Researcher: The target is an SprT-like domain-containing protein from Verrucomicrobiota, possibly just one domain of it: MRSQRTEASIQSMLECVFNKLKDWSVIWGYTLLPRTLNIEFIPAEDPDLGKCHFASNTVFLNASLLQSGKESLLLETLCHEAAHWMAFRRHGLGIESHGPEWEAYMRKAGFEPRAHYHDQ

The starting design is a 65-residue minibinder: MSASTGSITVTLPSGIVIRATPVEDSDGEIIELRYRRVDSDDWRTFRVNRYDTGWSERFARELER

The predicted pose of the binder on its target:
Amino acid sequence: MRSQRTEASIQSMLECVFNKLKDWSVIWGYTLLPRTLNIEFIPAEDPDLGKCHFASNTVFLNASLLQSGKESLLLETLCHEAAHWMAFRRHGLGIESHGPEWEAYMRKAGFEPRAHYHDQ
Amino acid sequence: MSASTGSITVTLPSGIVIRATPVEDSDGEIIELRYRRVDSDDWRTFRVNRYDTGWSERFARELER
């Protein structure tokens, strides 16, 4: 019984994430997105599924999202945080974080905006 | 460079930290995998063509030394 991701399964995850950032870069009109935004998986013990740290151009994703069966939640969480980054980048840090700018990016990517979600 | 941009960083259950970055001017075809053990500062580098279906197996062997 396998209880963890292997090095082989990491290829699939990396390709999926890179491909989605590329897709969203076109949809959102910022072709440099995949080369600008950093993604860091953080320990599963963190209470948040995702965080956007704009000053470092980094999205943090909870490592629990790497579990089998969490693929859709991983991509939705990634989109949620990347949309924050896009909204702040284009409109400034003074906007409402879950306001209409963020919602527009989410909808363009095919997600219904949900301001907060925790799967713990 | 001191700033890594466009990277994905993950720690495997085996205790290996991986930082994956698309190589500049490769149109995203070549990915550079920088890796280290969690208890070490010694980064090593492994480059892969993302369209090569066997690269994950080769990387697994690289990690075995």

How does it sit?

Modeller: Every structure and outcome here is computed, with no binding measurements behind it. The binder's first strand pairs with the target's strand at I39 and F41. Binder I8, A20, P22, I31 and W55 cover a hydrophobic patch around target L14 and F18, while the binder's helix meets target Q11.

Researcher: Would T5N with I8M compromise the binder's hold?

Modeller: Yes, the predicted hold weakens, so the starting design remains the incumbent. M8 keeps isoleucine's hydrophobic partners, but N5 loses threonine's hydrogen bond to the target R35 backbone, and binder S56 loses its backbone bond to target Q11. Either substitution could be responsible.

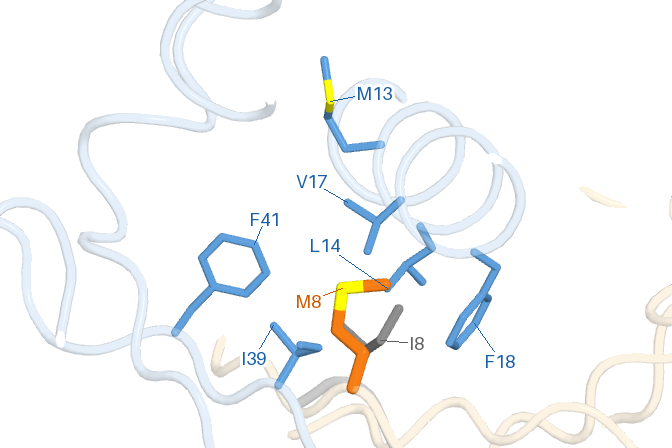
I8M beside target L14, V17, F18, I39 and F41, with the old side chain gray, the new one orange and target residues blue. Dashes in these pictures mark polar contacts in a single prediction; the text follows the consensus of the predictions, so the two can differ.

Researcher: Should L63Y go into affinity maturation?

Modeller: Optional; predicted binding is about the same, and the incumbent keeps L63. Leucine rests against target E7, whereas tyrosine finds no lasting partner, suggesting that this helix contact contributes little.

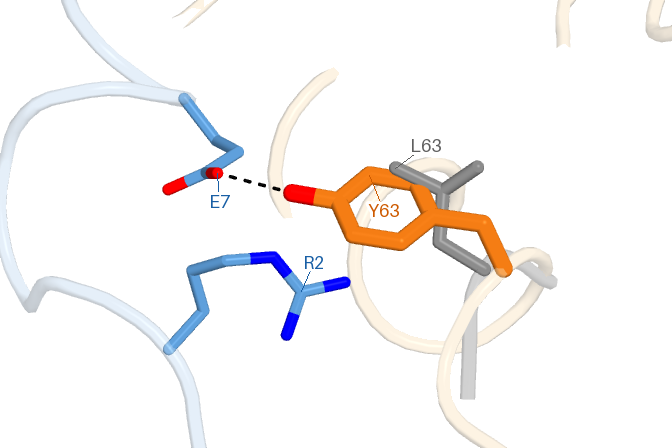
L63Y with target R2 and E7.

Researcher: How's binding affected by I8L with A20F?

Modeller: Very negatively, in the prediction, so both are dropped. No reliable binding arrangement emerges. Both original residues lie against target L14 and F18, where altered branching or an added ring might not fit.

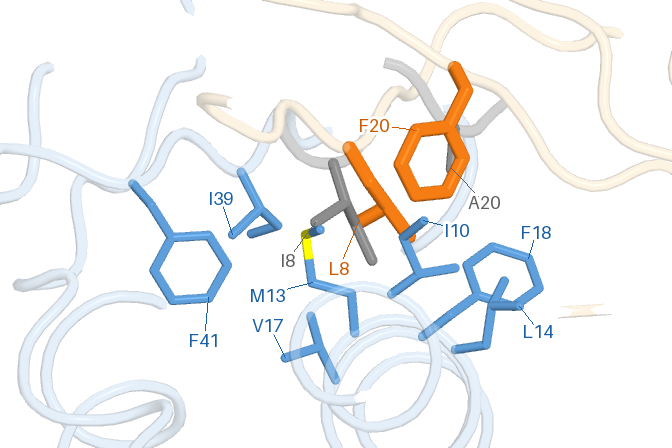
I8L and A20F with target L14, V17, F18, I39 and F41.

Researcher: If we make I8Y and R50Q, do we lose affinity?

Modeller: Yes, predicted affinity falls steeply, and neither is kept. The binder's placement becomes uncertain. Tyrosine brings bulk to a hydrophobic site, and glutamine cannot reproduce R50's salt bridge to target E15, but this trial cannot separate those effects.

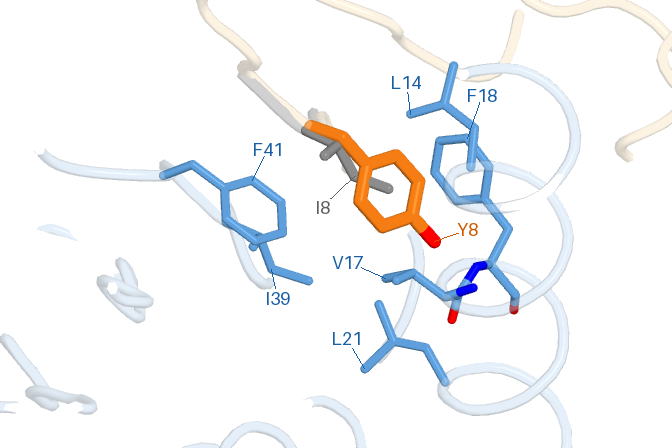
I8Y laid onto the earlier design's pose, with target L14, V17, F18, I39 and F41.

Researcher: Would P13T with S56V loosen the hold?

Modeller: Probably, so the incumbent stays. Loop position 13 makes no steady contact either way. In the helix, V56 touches target E7 and Q11 but loses serine's hydrogen bonds to Q11. The missing hydroxyl may matter, though so might the loop's missing proline.

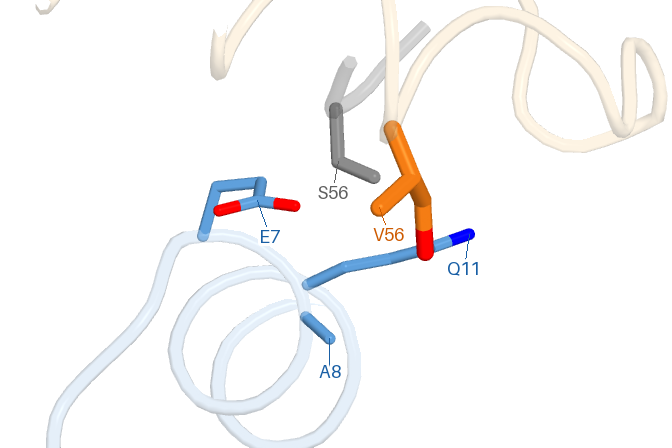
S56V with target E7, A8 and Q11.

Researcher: Should I8Y alone go forward?

Modeller: No; it seems to undermine binding severely, leaving no credible pose. Isoleucine nestles among target L14, V17, F18, I39 and F41, probably too tight and nonpolar a site for tyrosine. This substitution could by itself account for the outcome with R50Q.

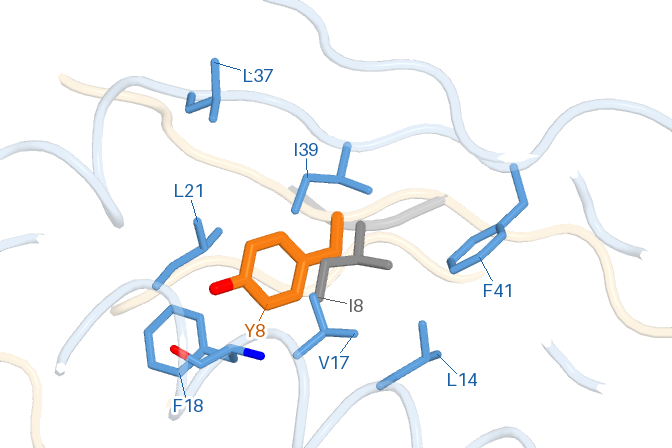
I8Y with target L14, V17, F18, L21, L37, I39 and F41.

Researcher: What do T5S and P22D do to binding?

Modeller: They improve it in the prediction, giving a new incumbent. On the second strand, D22 keeps proline's contact with target F18, reaches P34 and forms a salt bridge with R35. S5 only grazes target R35 and N38. The pose shifts, bringing binder V10 and I18 against target L14 at the cost of some hydrogen bonding to N38. The charge pair is a plausible cause, but the substitutions arrive together.

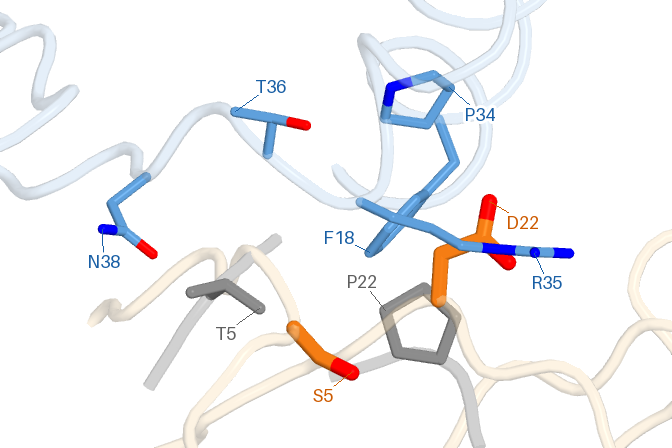
P22D and T5S with target F18, P34, R35, T36 and N38.

Researcher: Do S14Y and E64S cost affinity?

Modeller: Yes, a great deal is predicted to go, and both are discarded. The incumbent's loop residue S14 hydrogen-bonds to target E7, which tyrosine fails to do. Position 64 has no stable contact either way. Binder E24 also loses its salt bridge to target R35, so the disturbance appears to spread.

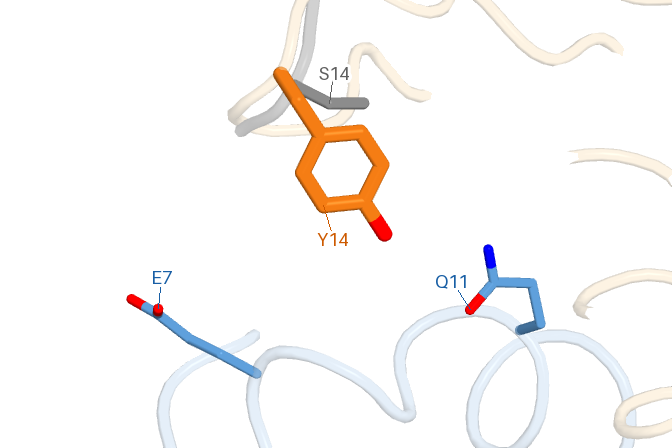
S14Y with target E7 and Q11.

Researcher: Would E29F compromise the hold?

Modeller: Unlikely; it probably stays about the same, and E29 is retained. Phenylalanine gives up a salt bridge from the third strand to target K22 and just brushes R35. That bridge seems dispensable, perhaps because water competes for exposed charges.

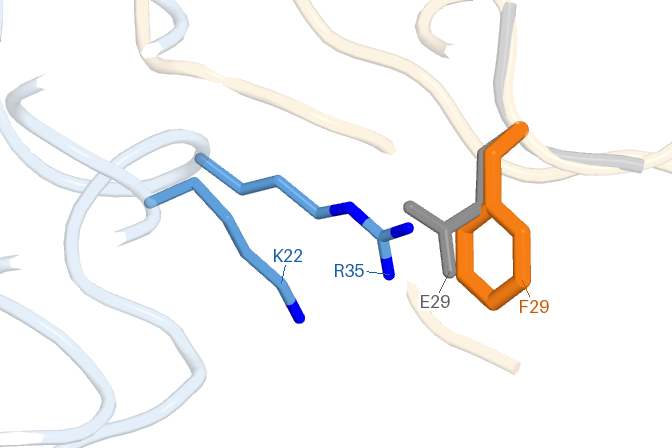
E29F with target K22 and R35.

Researcher: Do V10W and A60R belong in the maturation round?

Modeller: No; they seem to reduce binding. Tryptophan extends valine's contacts with target L14 and F41 to I10, M13 and L66, while R60 trades a backbone hydrogen bond with target Q11 for contact with E7. The pose shifts, and binder I18 leaves target L14. The added bulk may displace useful contacts.

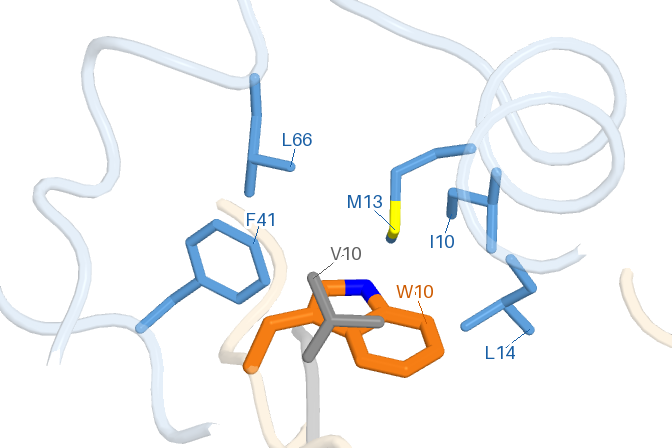
V10W with target I10, M13, L14, F41 and L66.

Researcher: How's binding affected by L12K?

Modeller: Positively, by prediction, and this becomes the incumbent. At the end of the first strand, lysine keeps leucine's contact with target I10 but loses that with E7, while binder A60 settles against target Q11. Positive charge may suit the acidic E7 nearby, but no salt bridge appears, and the contacts don't clearly explain the gain.

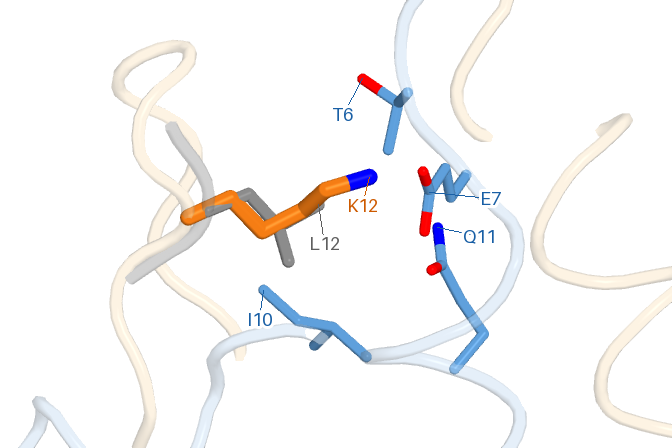
L12K with target T6, E7, I10 and Q11.

Researcher: If we make D22A and R50W, does affinity drop?

Modeller: Yes, sharply in the prediction, so the incumbent stands. The binder has no dependable placement. Alanine removes the charge pairing with target R35, and tryptophan replaces an arginine now lying against target K22. Either might be responsible.

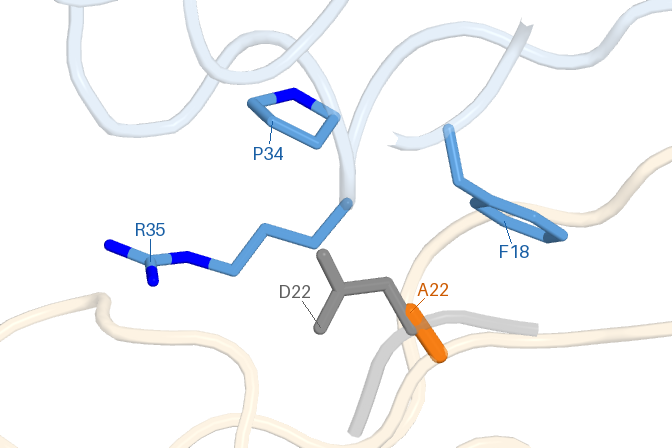
D22A with target F18, P34 and R35.

Researcher: Would R50W alone weaken the hold?

Modeller: Likely yes, though less than the pair, and it is left out. Tryptophan still touches target K22 from its loop, and binder K12 even gains a salt bridge to target E7. The contacts leave this decline unexplained.

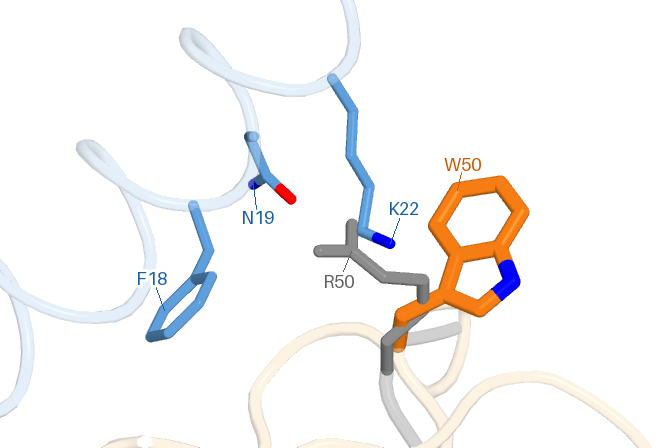
R50W with target F18, N19 and K22.

Researcher: Should we take K12N and A60G forward?

Modeller: No; binding appears to suffer. N12 still meets target I10 but carries no charge, G60 scarcely reaches target Q11, and binder W55 loses its backbone bond to target E15. Lost charge or a helix loosened by glycine could each explain it.

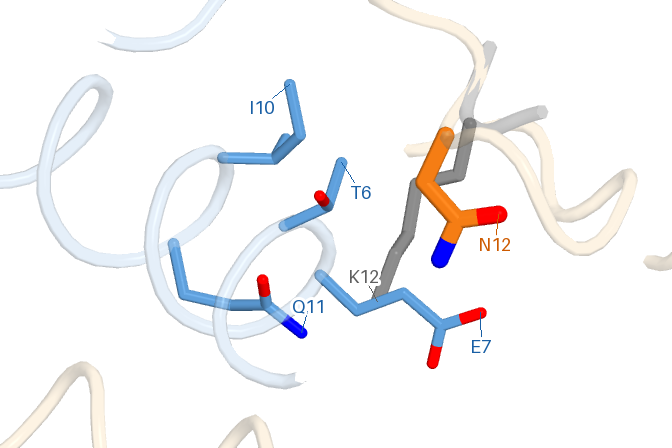
K12N with target T6, E7, I10 and Q11.

Researcher: How does S4L affect binding?

Modeller: It isn't expected to, really, so serine stays. Serine skims target R35, and leucine adds only glancing contact with L32 and T36. This terminal loop position probably buries too little for hydrophobicity to help.

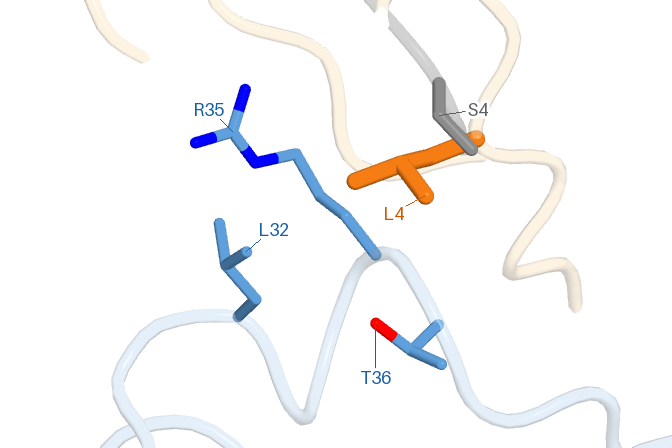
S4L with target L32, R35 and T36.

Researcher: Do we lose affinity with W55N and A60Q?

Modeller: Yes, the predicted loss is large, and neither is adopted. Tryptophan spans target L14, E15 and F18, whereas asparagine offers only a hydrogen bond to E15. Q60 leaves target Q11 and hardly reaches A8. Uncovering the hydrophobic patch is a likely cause, though W55N is not isolated.

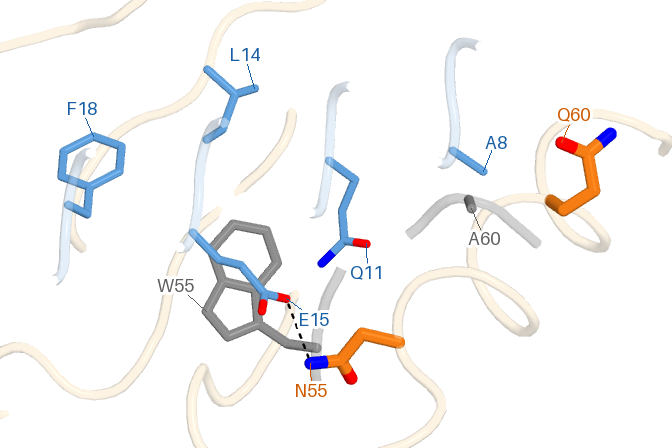
W55N and A60Q with target A8, Q11, L14, E15 and F18.

Researcher: Would A20V with E24W compromise the hold?

Modeller: Yes, probably severely, so the incumbent is unchanged. No trustworthy pose is found. Valine may crowd target F18 where alanine fits, and tryptophan cannot supply E24's salt bridge to target R35. Their shares are unknown.

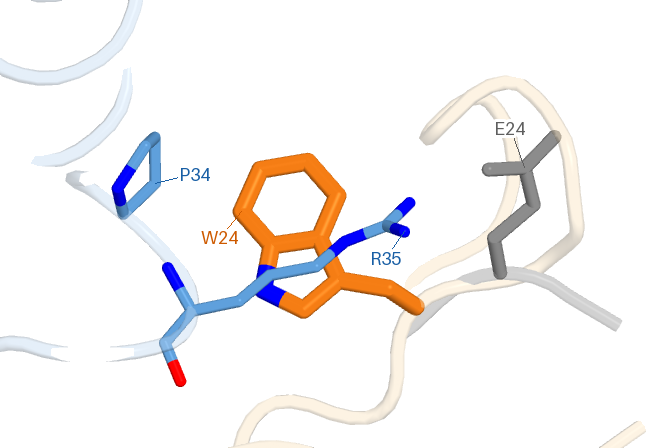
E24W laid onto the earlier design's pose, with target P34 and R35.

Researcher: Should D22A alone go into maturation?

Modeller: No; it seems to damage binding greatly, again with no convincing pose. Aspartate touches target F18 and P34 and pairs with R35, and alanine has neither its reach nor its charge. This could suffice to explain the steep fall alongside R50W.

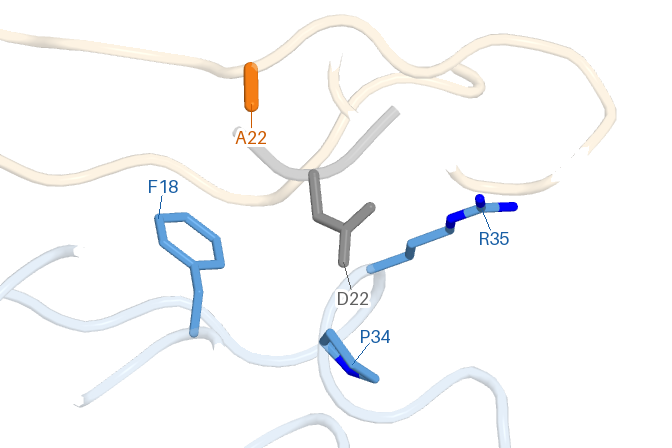
D22A laid onto the earlier design's pose, with target F18, P34 and R35.

Researcher: Which design comes out best?

Modeller: The one carrying T5S, P22D and L12K, with a confidently modelled interface and far better predicted binding than the start: MSASSGSITVTKPSGIVIRATDVEDSDGEIIELRYRRVDSDDWRTFRVNRYDTGWSERFARELER

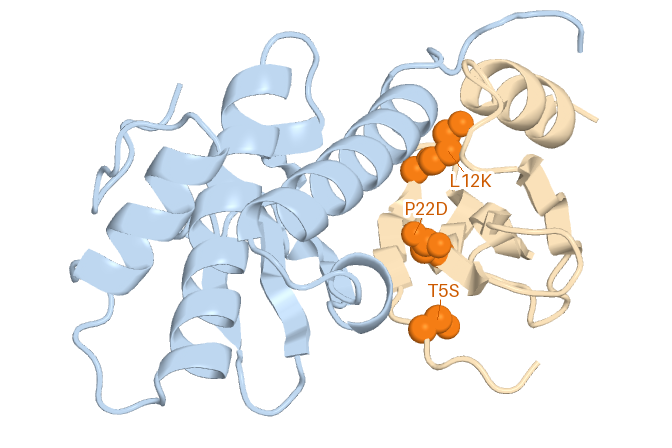
The final complex, with the target pale blue, the binder pale orange and side chains that differ from the start as orange spheres.

Researcher: What does this target want from a binder?

Modeller: The predictions favor backbone pairing from binder S7 and T9 to target I39, with snug hydrophobic cover over target L14 and F18. That means isoleucine at binder position 8 and, on evidence from paired substitutions, alanine at 20, valine at 10 and tryptophan at 55. Around that core, they favor aspartate at 22 facing target R35, probably supported by E24, lysine at 12 beside target I10, and arginine over tryptophan at 50. Small polar side chains at 14 and 56 and alanine at 60 look worth keeping, while positions 4, 29 and 63 tolerate the substitutions tried. Above all, the predictions argue against crowding the hydrophobic patch, uncovering it, or stripping away the aspartate that meets target R35.